This site on a type VI secretion protein from unclassified Alphaproteobacteria poses a mixed chemical problem. Its strands and loops present aromatic rings and prolines among charged and polar groups, so a binder has to cover the greasy parts without leaving buried charges unpaired. The starting point was an 84-residue minibinder that met the site with two helices.

Target sequence: MLRATAPLVAISAMLSLACAPANARDCGTWNASMQELEEGRAMVASVCSDDDGGLSYLEARCFPPGLNIRFVPRDDGDYNNFKGDLIFETEQYHRLVFVTYEGLDGAFAAYLPFGHPAIEMMKGGKSIIVSAEGGTVPARSFKLGGTRQALEKLEKSCQR

Starting binder: SIEDKKEEIEEEMEEFQEDWFDVIEKEDKLYKSKSMNKEERKEYKKEHSKYSKIYHDLMEEKKELQMELKKEEKKERRRRRRRR

Structure prediction before any mutation:
Amino acid sequence: MLRATAPLVAISAMLSLACAPANARDCGTWNASMQELEEGRAMVASVCSDDDGGLSYLEARCFPPGLNIRFVPRDDGDYNNFKGDLIFETEQYHRLVFVTYEGLDGAFAAYLPFGHPAIEMMKGGKSIIVSAEGGTVPARSFKLGGTRQALEKLEKSCQR
Amino acid sequence: SIEDKKEEIEEEMEEFQEDWFDVIEKEDKLYKSKSMNKEERKEYKKEHSKYSKIYHDLMEEKKELQMELKKEEKKERRRRRRRR
């Protein structure tokens, strides 16, 4: 049904469907698309988490010579002035990623150069858990389907 | 200039990156093998966090310089429009 060529707008007597696909986006597959950011239109690669019904997300933005990785847990926590490591963990790897909290976006932001092992670990495997030692930031699980394609599309768009 | 500073930062990152990734790979191997004792794990974790923080601080500086460059570009466009 969702992959039918029937236009969503041809079902457009139900315009709420155009909003619902965005909110009900499949959290099983990473997506890379052009989005409107404060600095202008840019490609963003992202995935939501099924842990909270798709509200939280993990995303990557271009920031040469690397990526800006953003974890948004969509919780009620107060993380102003947070600076420290998050844990990125798959079945094969356990890696620390230094972040600072950006309160306007509710995002834990990392900068990682191209080829960084924490970026590369996301290009394979089935899922990743992002958490903080001691449980100070809520843990969220993200599926890694399509990550290689999405992140490599993003990296190419950065033009080193 | 602002662009010269951005290029300098990128060159510093090239020298830095090889050492950082080597540390990460060593830590990962030791973590998987469970051969690292508690003191070694603490030391590698500290070294990893040091590299990560240095890179993060440099990228925040780059972000600030990019914002300054955009402000200068806006000023130049205003001068052209005002014909003065």

All structures and effects on binding described here came from computation, not experiment. Each trial was made on the best design so far and compared with it.

## Trial 1: Y31→I + E60→W

Binder Y31, on helix 1, rested against target H94, while E60, on helix 2, only grazed target T100 and Y111. In the model, the pair appeared to leave the binder far worse at binding, and it was dropped. No reliable pose emerged. Either the lost ring or the bulky new indole could have been responsible.

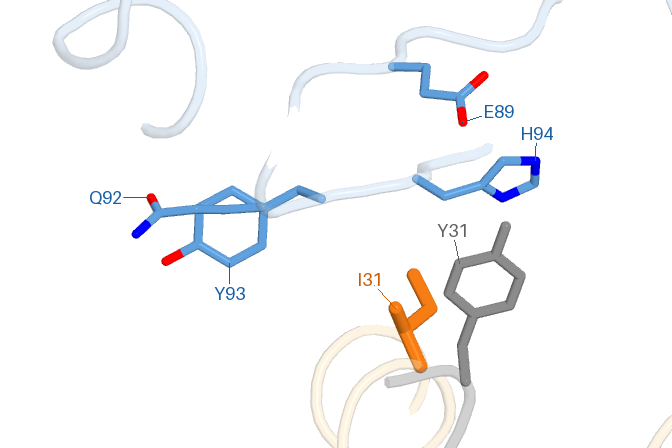
Y31→I laid onto the earlier pose near target E89, Q92, Y93 and H94, with the old side chain gray, the new one orange and target residues blue. In every panel, a dashed line is a polar contact in that particular model; some don't hold up in repeat predictions, and the text doesn't count them.

## Trial 2: I24→L + K53→E

I24, on helix 1, touched target H116 and P117, and K53, on helix 2, lay against target F98. The variant's predicted hold was about unchanged, and it was not kept. L24 retained only P117, and E53 still reached F98, perhaps because glutamate also has a hydrocarbon stem.

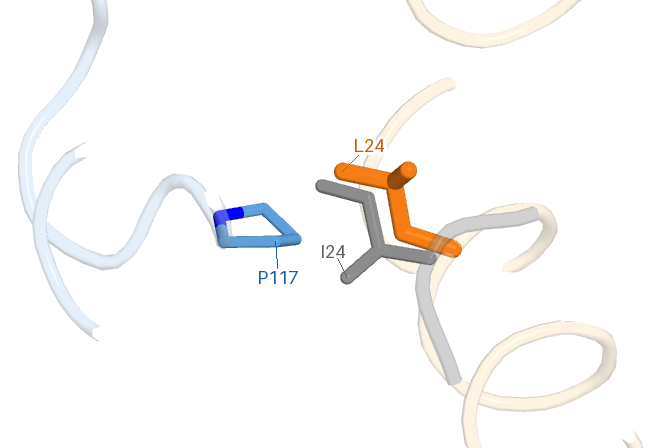
I24→L beside target P117, with the old binder laid onto the new pose.

## Trial 3: M13→F + S52→L

M13, on helix 1, met target P65, and S52, on helix 2, sat against target F98. Predicted binding dropped sharply with these substitutions, which were discarded. The binder could not be placed with confidence. Both changes added bulk, so crowding was plausible, but neither could be singled out.

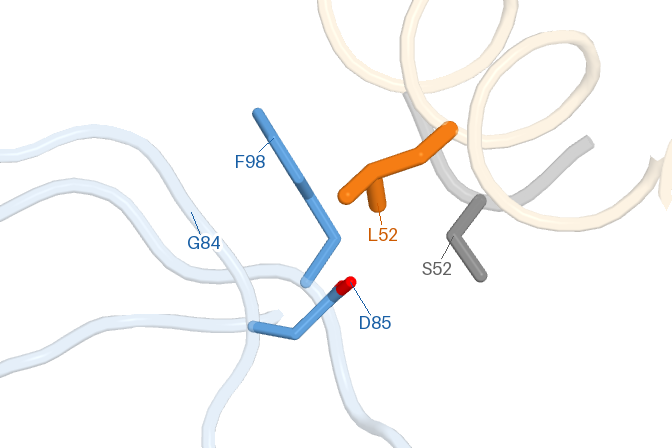
S52→L laid onto the earlier pose near target G84, D85 and F98.

## Trial 4: I24→P

Proline replaced the isoleucine that contacted target H116 and P117. In the model, this left the binder about as good at binding as before, so isoleucine stayed. P24 kept only P117, while binder H56 gained target A110 and binder M13 lost target P65. Proline usually strains a helix, and the contacts did not explain why it cost so little here.

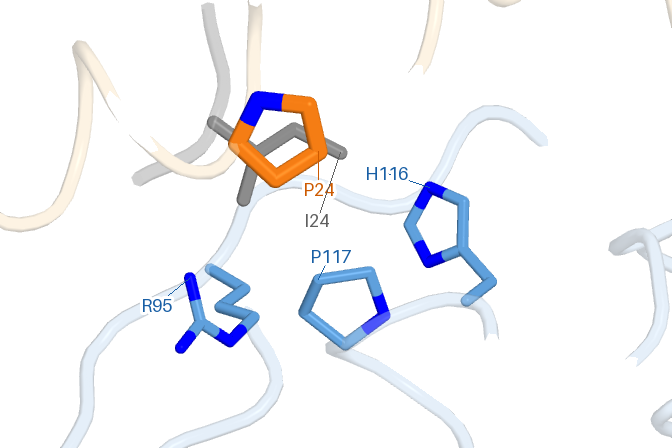
I24→P with target R95, H116 and P117.

## Trial 5: I24→V

The same isoleucine, against target H116 and P117, was shortened by one carbon. The variant's predicted hold was stronger, and it became the best design so far. V24 kept both partners and added target R95. A compact, β-branched side chain may have fitted this spot more closely, whereas leucine and proline had both let go of H116.

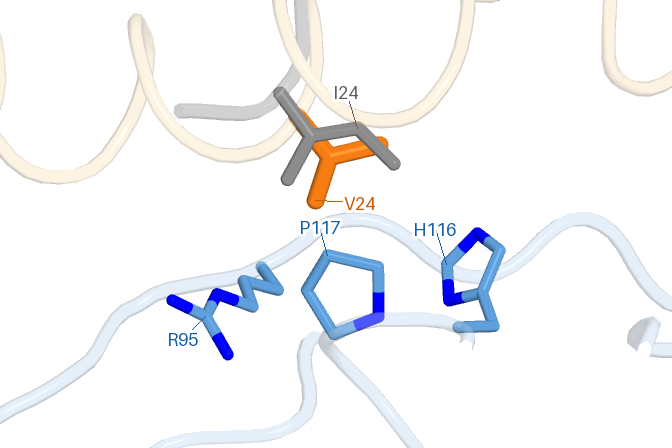
I24→V with target R95, H116 and P117.

## Trial 6: D28→G + K62→H

D28, on helix 1, touched target Y93, hydrogen-bonded to the backbone of H94 and formed a salt bridge with R95. Binder K62, on helix 2, lay against target F63 and hydrogen-bonded to the backbone of P64. Computed binding rose, and both substitutions were carried forward.

G28 merely brushed target H94, and H62 kept only the backbone bond, while binder K32 gained contact with target H94. Removing the aspartate may have let helix 1 settle closer, outweighing the lost salt bridge, although the two changes were not separated.

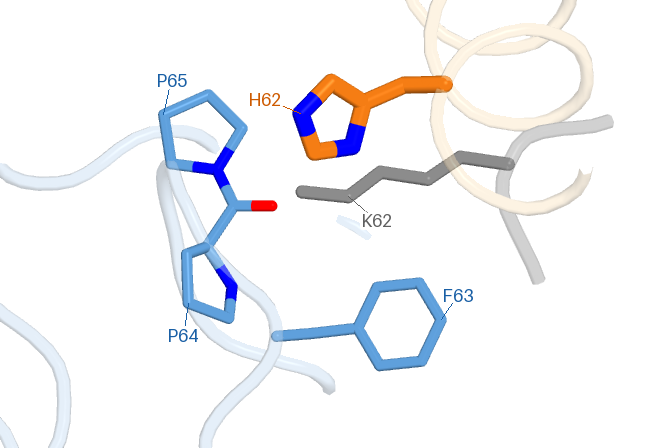
K62→H with target F63, P64 and P65.

## Trial 7: E27→A + Y31→L

On helix 1, E27 leaned on target L96 and Y31 on target H94. The modelled binder appeared worse at binding, and the pair was set aside. A27 had no steady partner, although L31 reached both H94 and L96, and binder K32 lost target Y93. The leucine apparently could not make up for losing the glutamate, the ring or both.

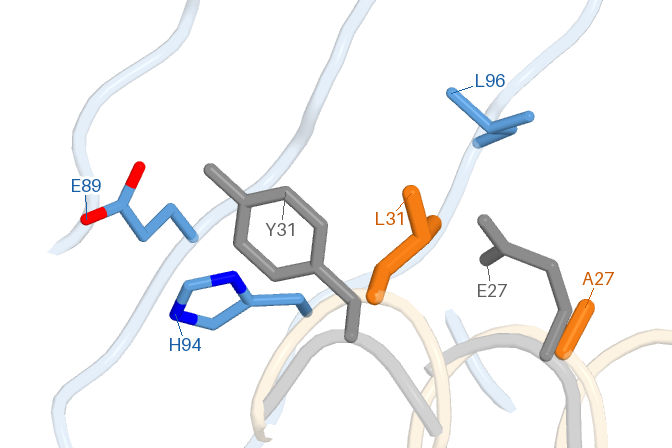
Y31→L + E27→A with target E89, H94 and L96.

## Trial 8: S49→L

S49, on helix 2, made only glancing contact with target D85. With leucine there, the predicted hold was stronger, giving a new best design so far. L49 settled against target F98, as did binder K53. Binder E27 also gained a hydrogen bond to target H94, and binder H48 reached target V97. Covering the phenyl ring with a nonpolar side chain was the likely benefit.

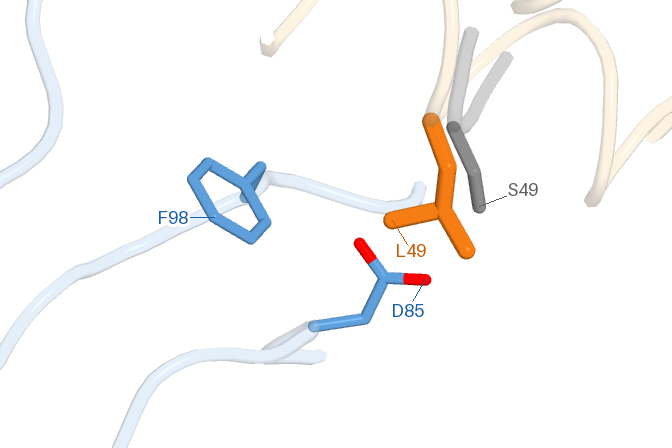
S49→L with target D85 and F98.

## Trial 9: G28→A

A methyl group was added to G28, which lay just within reach of target H94. Predicted binding fell steeply, so glycine stayed. A28 skimmed target Y93 and R95, but binder K32 lost its salt bridge to target E89 and its bond to the T90 backbone, and binder V24 lost target H116. This suggested that even a methyl disturbed the close approach of helix 1.

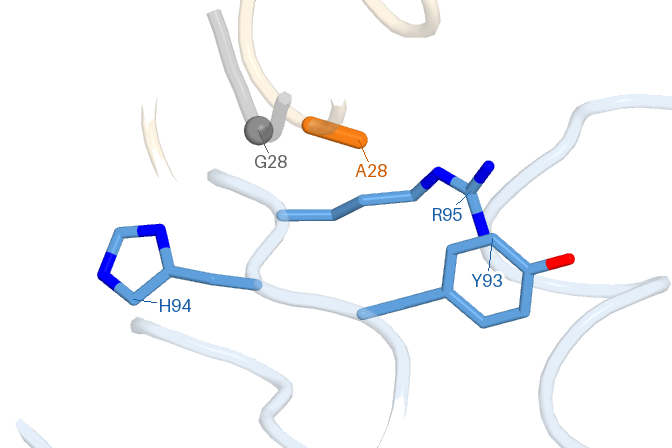
G28→A with target Y93, H94 and R95.

## Trial 10: F21→K

F21, on helix 1, spread its ring across target P113, G115, H116 and P117. In the model, lysine left the binder far worse at binding and was rejected. There was no trustworthy pose to inspect, but a flexible, charged chain was probably a poor replacement for a flat ring against prolines.

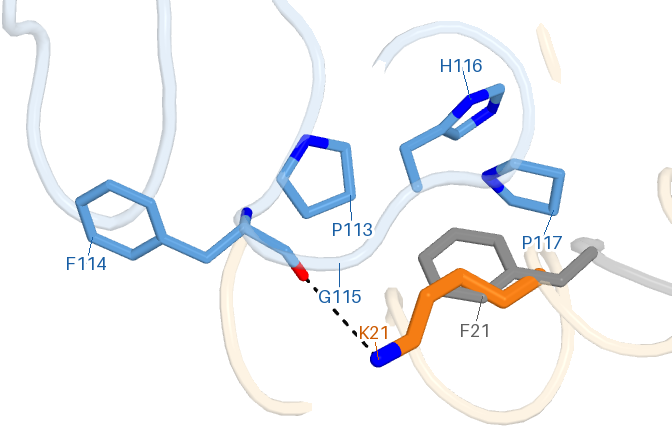
F21→K with target P113, F114, G115, H116 and P117.

## Trial 11: W20→T

The neighboring W20 lay against target P113 and H116. The variant's computed hold was far weaker, and tryptophan was retained. Again the model found no dependable placement. Threonine was presumably too small to cover the surface that the indole had shielded from water.

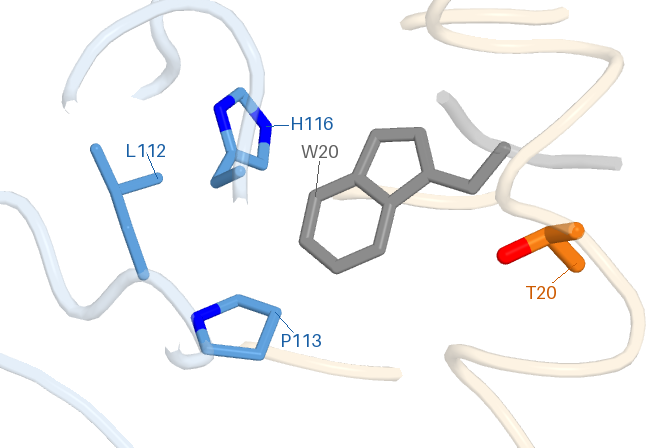
W20→T with target L112, P113 and H116.

## Trial 12: E27→A

E27, now hydrogen-bonded to target H94 as well as touching L96, was changed on its own. Modelled binding dropped a long way, and the glutamate stayed. Alanine held neither contact, and binder K53 lost target F98. Glutamate seemed to do two jobs, packing with its stem and bonding with its carboxylate. Its removal may therefore have contributed in trial 7, though that background differed.

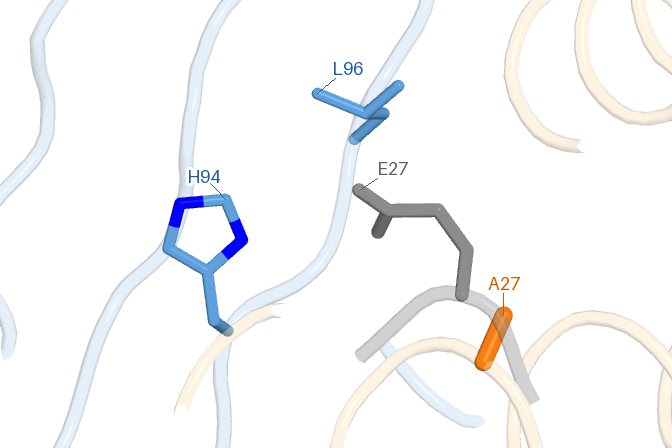
E27→A with target H94 and L96.

## Trial 13: Q17→A + K50→E

Q17, on helix 1, contacted target P113, while K50, on helix 2, had no steady partner. The pair appeared to make the modelled binder much worse at binding and was not kept. A17 still touched P113 and E50 remained unengaged, but binder V24 lost target H116, and binder E27 lost target H94 and L96. Helix 1 may have shifted, though this trial alone could not say which change was responsible.

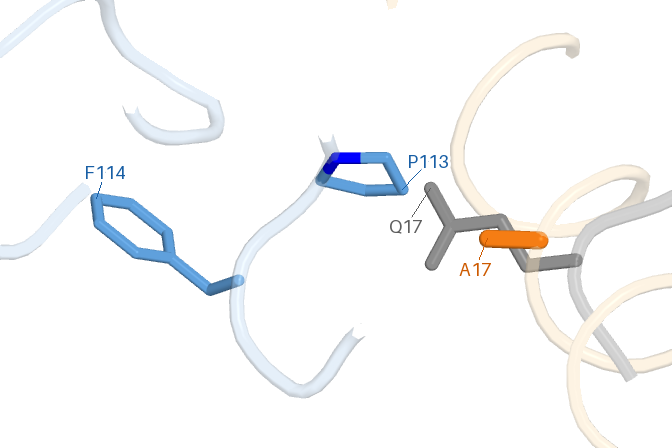
Q17→A with target P113 and F114.

## Trial 14: K75→R

K75, far along helix 2, made no lasting contact with the target. The variant's predicted hold was essentially unchanged, and lysine stayed. Arginine found no partner either, consistent with a charge-preserving swap away from the interface.

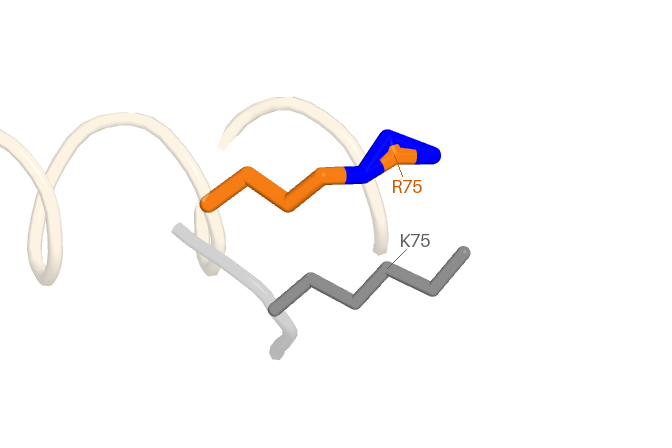
K75→R, with no target residue close enough to be drawn.

## Trial 15: Q17→A

This time the glutamine against target P113 was replaced alone. Predicted binding dropped heavily, so the substitution was rejected, and K50→E was evidently not needed for such a loss. A17 kept P113, yet binder E27 again lost target H94 and L96. The longer glutamine may have helped seat helix 1 so that contacts farther along could form.

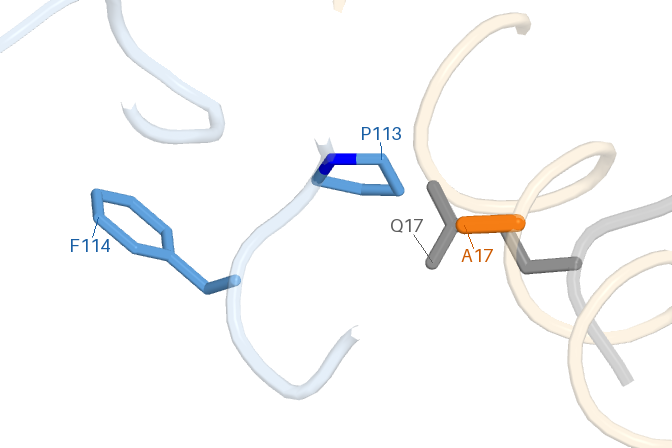
Q17→A as a single substitution, with target P113 and F114.

## Trial 16: M13→Y

Tyrosine replaced the methionine resting on target P65. In the model, this left the binder far worse at binding, and methionine stayed. Y13 still met P65, but binder E25 lost target P117, E27 lost its bond to target H94, and H48 lost target V97. A rigid ring may have displaced the binder, which would also fit trial 3, where phenylalanine at this position was one of two changes.

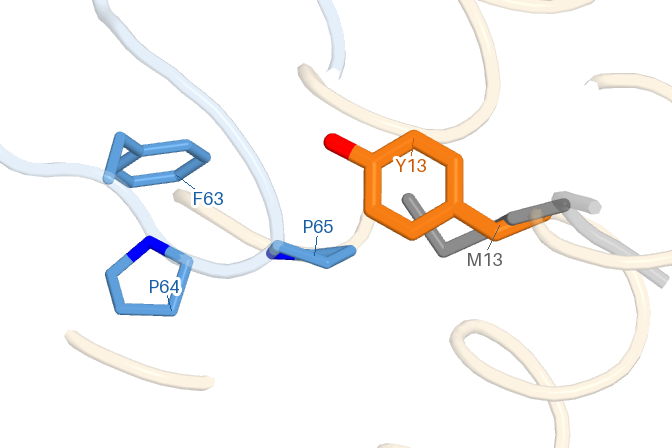
M13→Y with target F63, P64 and P65.

## The final design and what the target wants

The overall best design carried I24→V + D28→G + S49→L + K62→H. It was predicted to bind far better than the start, with a confidently modelled interface.

Final binder: SIEDKKEEIEEEMEEFQEDWFDVVEKEGKLYKSKSMNKEERKEYKKEHLKYSKIYHDLMEEHKELQMELKKEEKKERRRRRRRR

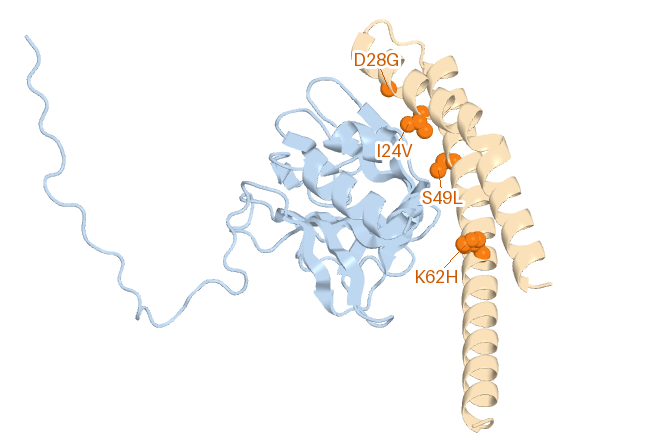
The whole final complex, with the target pale blue, the binder pale orange and the side chains that differ from the start as orange spheres.

The predictions favored large aromatics at binder positions 20 and 21 to cover the target's stretch from P113 to P117, flanked by glutamine at 17 and a compact valine at 24. Farther along helix 1, they favored glutamate at 27 for target H94 and L96, and glycine at 28, which seemed to let binder K32 reach target E89. On helix 2, a nonpolar leucine at 49 suited target F98. Binder Y55 and M59 lay against target Y111 but were never varied, and the value of binder H62 alone remained unknown.

The changes to avoid, by these predictions, were shrinking Q17, W20 or E27, putting a charged chain in place of F21, adding even a methyl at 28, and replacing the flexible M13 with a ring. Several costly substitutions kept their own contact while breaking others along the helix, so the model seemed to favor side chains that let the whole helix lie well against the target.